# Mutating a nanobody against a DUF7674 protein, one candidate at a time

The target is a DUF7674 domain-containing protein from Flavobacteriaceae, and the binder is a 121-residue nanobody. Everything below about structure or binding is computed from modelled complexes; nothing has been tested at the bench.

Target sequence: MFLSLNIVCNMKIKKIDIIFQESEVEQVFQKLISDWNELTDFYNKEVKFDYEDPSDRLAYIDIADISRFIVDKKKLGQTENFETFFKNVEELMIFGDDYVKNLIVVGLFEGIQNIGGSEIDYYKSFDKWLKTNSLKAWKNLIDSWEGLDWKKTN

Starting binder sequence: QVQLVESGGGLVQAGGSLRLSCAASGYTFSLLSFGWFRQAPGKEREGVAAMRWIDGSTLYADSVKGRFTISRDKGKNTVYLQMDSLKPEDTATYYCAALYLTSDFGVKIQWGQGTQVTVSS

Residue numbers simply count along each chain, so they won't match the usual antibody schemes.

The starting design uses all three CDRs. On the target's side, W145 and W150 form an aromatic patch. The binder's S33, F37, A50 and A97 sit against W150, L59 covers W145, and L99 reaches S144, L148 and W150. Next to that patch, R52 in CDR2 forms a salt bridge with the target's E110, while I54 rests on Y60 and V106. CDR3 supplies the other anchor: F105 is buried among M93, K101, V105, N133 and A137, and D104 forms a salt bridge with K136.

Each candidate below changes the working design, meaning the best one so far by prediction.

## S103→P

S103 is in CDR3, in light contact with the target's D98 and K101. This candidate swaps its small hydroxyl side chain for proline's rigid ring.

The interaction made by the S103→P variant is predicted to lose strength against the working design, which stays as it was. The model doesn't settle on a reliable placement for P103. Proline restricts the backbone and has no hydroxyl, so the loop may no longer suit this polar spot.

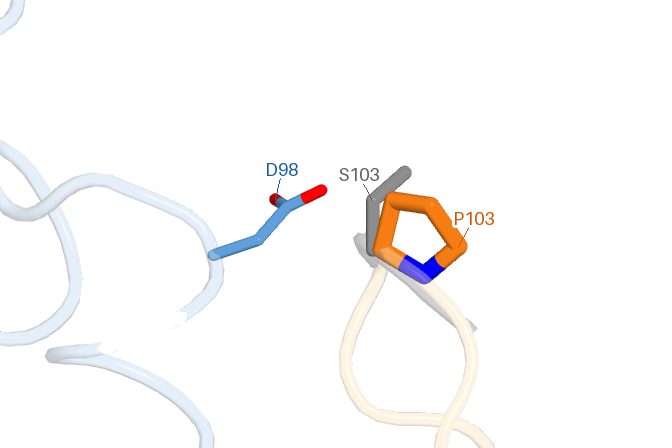
S103→P near the target's D98, with the old side chain in gray, the new one in orange and target residues in blue. Here and below, any dashes link polar atoms that lie close in one sampled model; the text goes by what most predictions agree on, which may be fewer bonds.

## R52→T

R52, in CDR2, lies against E110 and W145, with a salt bridge to E110 and a hydrogen bond to N114. The mutation puts a short, neutral threonine there.

Predicted effect on affinity, R52→T: strongly detrimental. The working design is kept. No dependable pose comes out for T52. The likely reason is that threonine has neither the charge to pair with E110 nor arginine's reach.

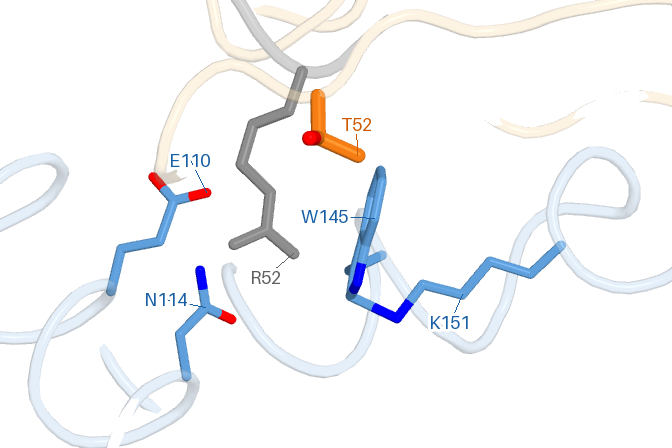
R52→T laid onto the earlier design's pose, with the target's E110, N114, W145 and K151.

## S33→D

S33 is a CDR1 residue facing the target's W150. Aspartate is somewhat larger and brings a negative charge.

If S33→D goes ahead, the working design is predicted to be the better binder of the target by a wide margin, so the serine stays. The modelled position of D33 can't be trusted in detail. A plausible reading is that a charged group is poorly suited to a place beside a tryptophan.

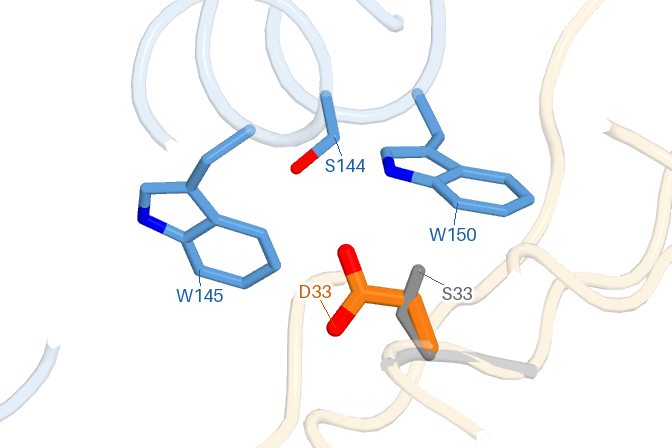
S33→D laid onto the earlier design's pose, with the target's S144, W145 and W150.

## I54→S

I54, in CDR2, makes greasy contact with the target's Y60 and V106. Serine is smaller and polar, so this candidate gives up that contact.

Summary line: I54→S and binding to the target. Predicted direction: upward. The mutation is carried forward. S54 now hydrogen-bonds to E110, while S33 gains contact with W145 and F37 with T153. A small polar side chain probably suits the neighborhood of an acidic residue better than isoleucine does.

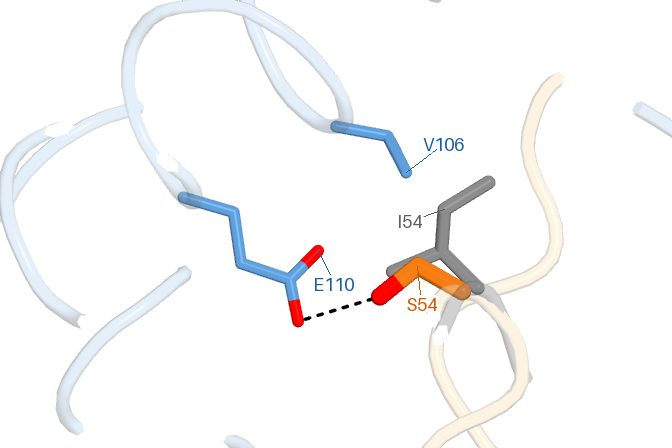
I54→S with the old binder laid onto the new pose, beside the target's V106 and E110.

## G106→T

G106 is in CDR3 between D104–F105 and V107, and only grazes the target's K136 and N140. Threonine adds a branched side chain with a hydroxyl.

The interaction made by the G106→T variant is expected to lose strength against the working design, and glycine remains. This happens even though T106 gains a hydrogen bond to K136, so the contacts don't explain the result. The added bulk may cost more than the new bond returns.

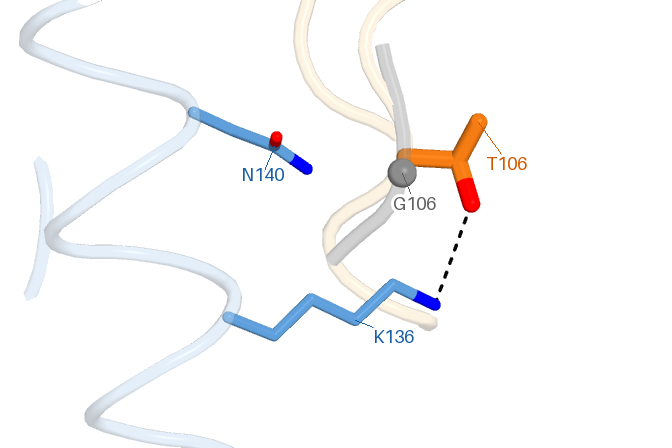
G106→T beside the target's K136 and N140.

## F105→W

F105 is the most deeply engaged CDR3 side chain, touching M93, K101, V105, N133 and A137 on the target, and its backbone hydrogen-bonds to N140. Tryptophan is also aromatic, but larger.

Predicted effect on affinity, F105→W: strongly detrimental. F105 is retained. The model finds no settled arrangement for W105. Since aromaticity is preserved, size is the likelier problem: the site seems fitted to a phenyl ring.

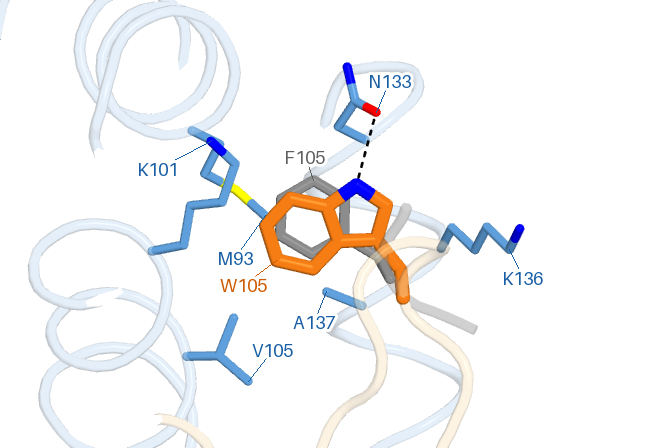
F105→W among target residues including M93, K101, V105, N133 and A137.

## L59→N

L59, at the end of CDR2, covers the target's W145. Asparagine is of similar size but polar.

If L59→N goes ahead, the working design is predicted to be much the better binder of the target, and the leucine stays. N59 keeps only slight contact with W145 and W150. The probable cause is the loss of a hydrophobic partner for the tryptophan.

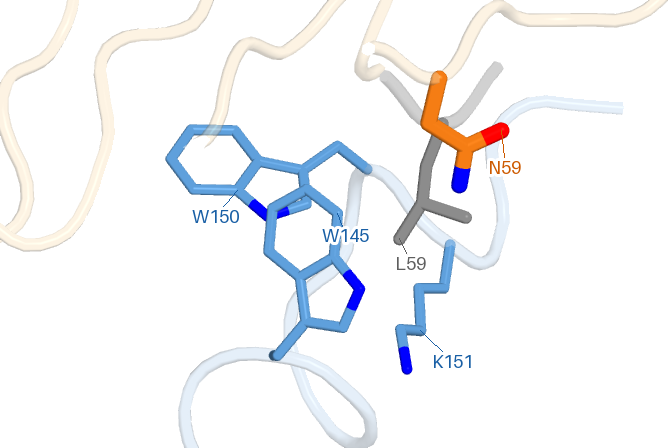
L59→N beside the target's W145, W150 and K151.

## A50→I

A50, in CDR2, sits close to the target's W145 and W150 with little contact of its own. Isoleucine offers more greasy surface to the same patch.

Summary line: A50→I and binding to the target. Predicted direction: downward. Alanine is kept. I50 does reach L148 and W150, but S33 loses W145 and F37 loses T153. The larger side chain may be crowding its neighbors off the surface.

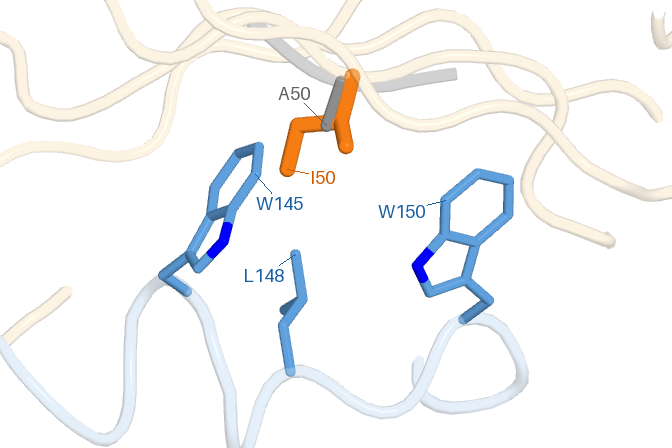
A50→I beside the target's W145, L148 and W150.

## S30→T

S30 is in CDR1, against the target's N102. Threonine keeps the hydroxyl and adds a methyl group.

The interaction made by the S30→T variant is predicted to keep roughly the strength of the working design, and the mutation is not adopted. The pose shifts. T30 hydrogen-bonds to D98, and L31 and L32 pick up contacts around N102 and V105. Against that, S33 loses W145, F37 loses T153 and R52 loses its contact with E110. Gains and losses may simply offset each other.

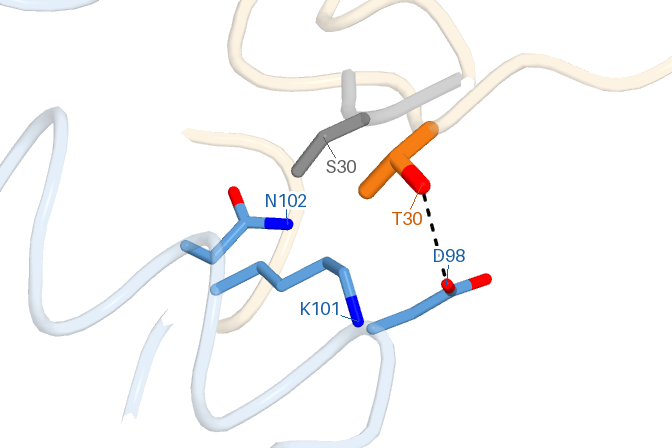
S30→T with the old binder laid onto the new pose, near the target's D98, K101 and N102.

## S30→N

The same serine, still resting on N102, is now replaced by asparagine, which is longer and carries an amide.

Predicted effect on affinity, S30→N: beneficial. The mutation joins I54→S in the working design. N30 itself has only slight contact with N102. The changes are around it: Y27 hydrogen-bonds to N102 and S54 to N114, while R52 gives up its salt bridge with E110. The benefit therefore seems indirect, and the contacts explain it only in part.

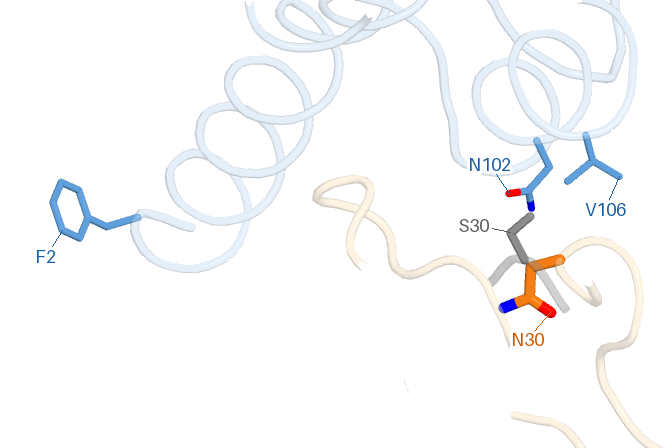
S30→N near target residues including N102 and V106.

## L99→N

L99, in CDR3, now leans on the target's S144. Asparagine trades its greasy side chain for a polar one of similar size.

If L99→N goes ahead, the working design is predicted to be outperformed as a binder of the target, so the mutation is carried forward. The N99 side chain hydrogen-bonds to the backbone of S144 and also rests on W150, though W111 loses contact with T153. An amide can bond with exposed backbone in a way leucine can't, which probably helps here.

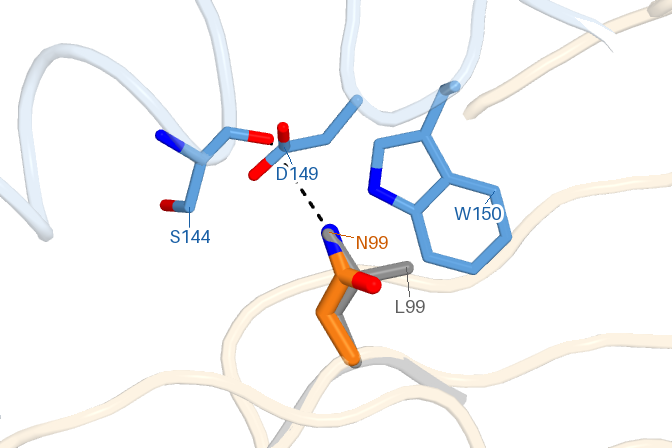
L99→N beside the target's S144, D149 and W150.

## N30→Q

N30 is the asparagine adopted earlier, lightly touching N102. Glutamine has the same amide on a side chain one carbon longer.

Summary line: N30→Q and binding to the target. Predicted direction: sharply downward. N30 stays. The pose shifts, and Q30 lies against N102 and V106. R52 regains its salt bridge with E110, but Y27 loses its bond to N102 and S54 loses its contacts with E110 and N114. With the chemistry unchanged, the extra length is the likely culprit.

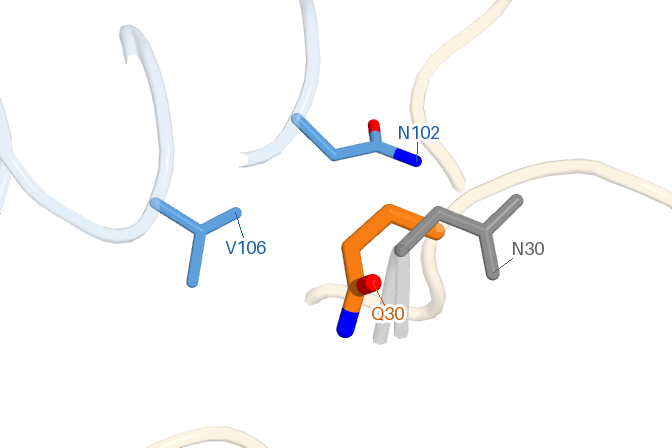
N30→Q near the target's N102 and V106.

## T58→P

T58, in CDR2, has slight contact with the target's W145. Proline removes the hydroxyl and stiffens the backbone.

The interaction made by the T58→P variant is predicted to lose strength against the working design, which is unchanged. P58 has no lasting contact with the target, although F29 gains one with Y60. The stiffer backbone may disturb the strand carrying L59, but the contacts don't show this directly.

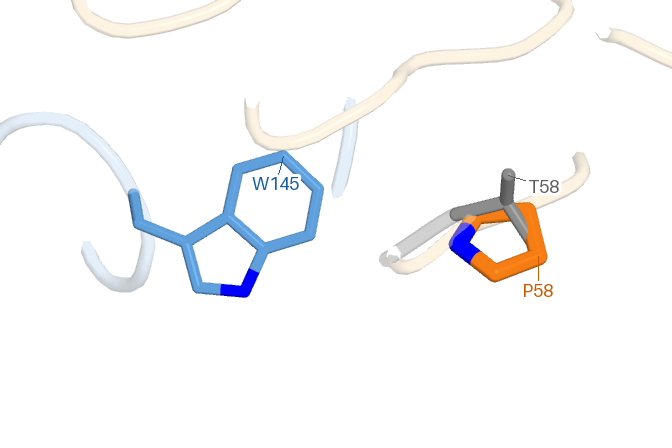
T58→P beside the target's W145.

## D104→G

D104, in CDR3, binds the target's K136 twice over, through a salt bridge and a backbone hydrogen bond. Glycine has no side chain to offer.

Predicted effect on affinity, D104→G: strongly detrimental. The aspartate is kept. G104 can't be placed with confidence. Losing the negative charge opposite a lysine is the obvious candidate for the cause.

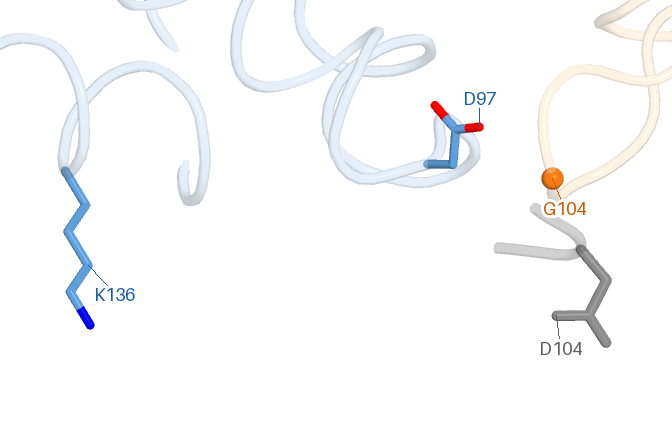
D104→G near the target's D97 and K136.

## G106→I

G106 comes up again, still just brushing K136 and N140. Isoleucine is bulkier than threonine and has no polar group.

If G106→I goes ahead, the working design is predicted to be by far the better binder of the target, so glycine remains. I106 touches the same two residues just as lightly, while S103 loses its hydrogen bond to D98 and D104 its salt bridge with K136. Bulk here appears to disturb the neighboring anchors.

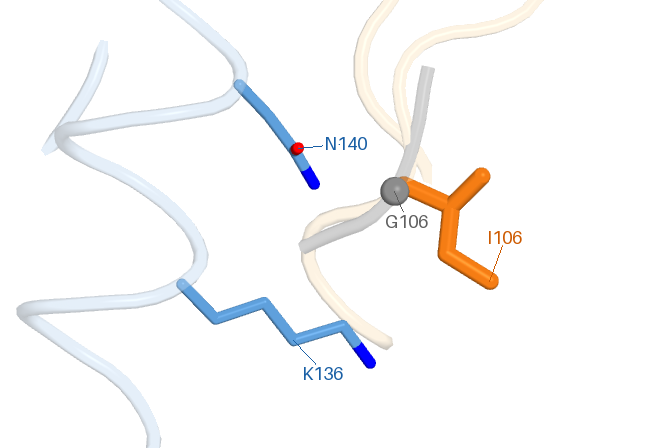
G106→I beside the target's K136 and N140.

## S33→D, on the updated design

This mutation returns in a changed setting, where S33 touches both W145 and W150.

Summary line: S33→D and binding to the target. Predicted direction: downward. Serine stays. D33 keeps both tryptophans and gains a hydrogen bond to S144, yet its negative charge now lies close to that of E110. That repulsion probably outweighs the new bond.

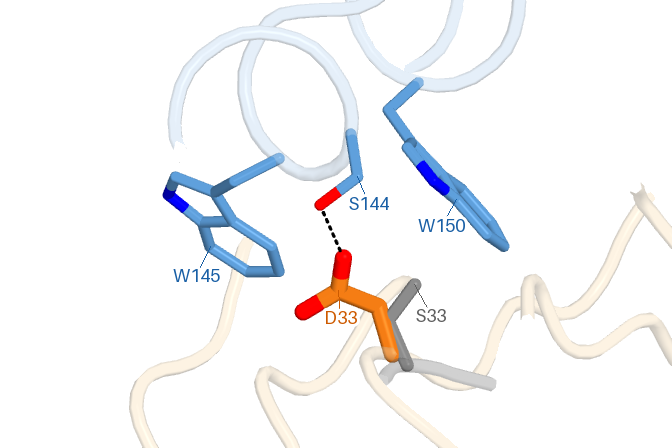
S33→D beside the target's S144, W145 and W150.

## S54→V

S54 hydrogen-bonds to the target's E110 and N114. Valine is close in size but can't form those bonds.

The interaction made by the S54→V variant is predicted to lose strength against the working design, so serine is kept. V54 still lies against E110, but both hydrogen bonds are gone, and A50 loses contact with W150. The missing polar group is the likely reason.

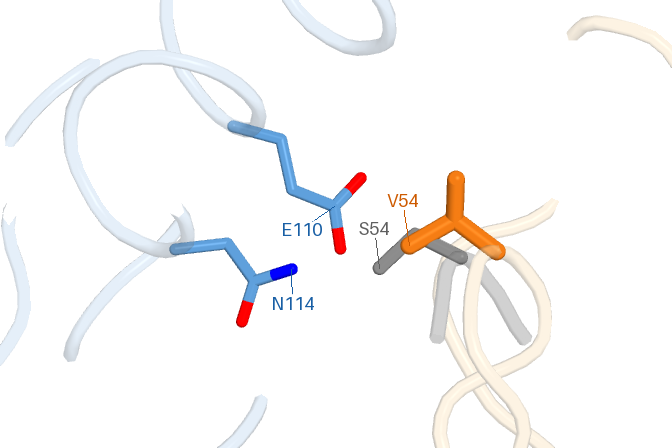
S54→V beside the target's E110 and N114.

## Where the design ends up

The final design carries S30→N, I54→S and L99→N, and is predicted to bind far better than the starting one.

Final binder sequence: QVQLVESGGGLVQAGGSLRLSCAASGYTFNLLSFGWFRQAPGKEREGVAAMRWSDGSTLYADSVKGRFTISRDKGKNTVYLQMDSLKPEDTATYYCAANYLTSDFGVKIQWGQGTQVTVSS

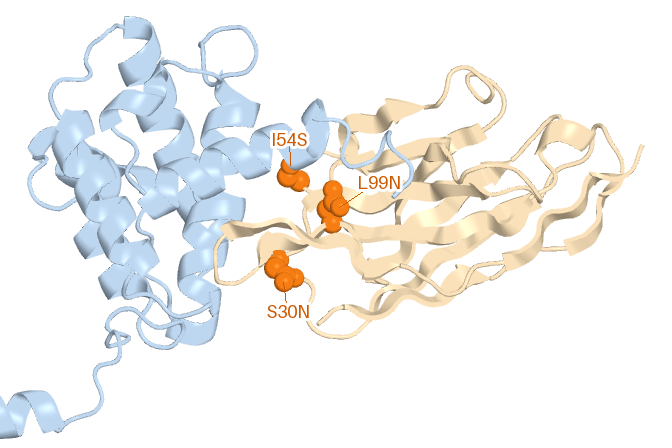
The whole final complex, with the target in pale blue, the binder in pale orange and the side chains that differ from the start as orange spheres.

## What this target wants from a binder

The predictions favor a greasy but closely fitted cover for W145 and W150. L59 should stay hydrophobic, while positions 33 and 50 do best with small, uncharged residues: aspartate at 33 fares worse in both settings, and isoleucine at 50 costs neighboring contacts. Position 99 favors an asparagine that can bond to the backbone of S144.

Around E110 and N114, a small hydroxyl at 54 is preferred to either greasy residue tried. Arginine at 52 also looks worth keeping, though its salt bridge can't be the whole story, since the design improves when S30→N removes it. What remains is its contact with W145.

In CDR3, the predictions favor phenylalanine at 105, a negative charge at 104 to meet K136, and glycine at 106, where both larger residues do worse. Near N102, position 30 is sensitive to length: asparagine helps, threonine changes little and glutamine hurts badly. Proline is best avoided at 58 and 103. Above all, a new contact is no guarantee of a gain; several candidates make one and are still predicted to bind less well.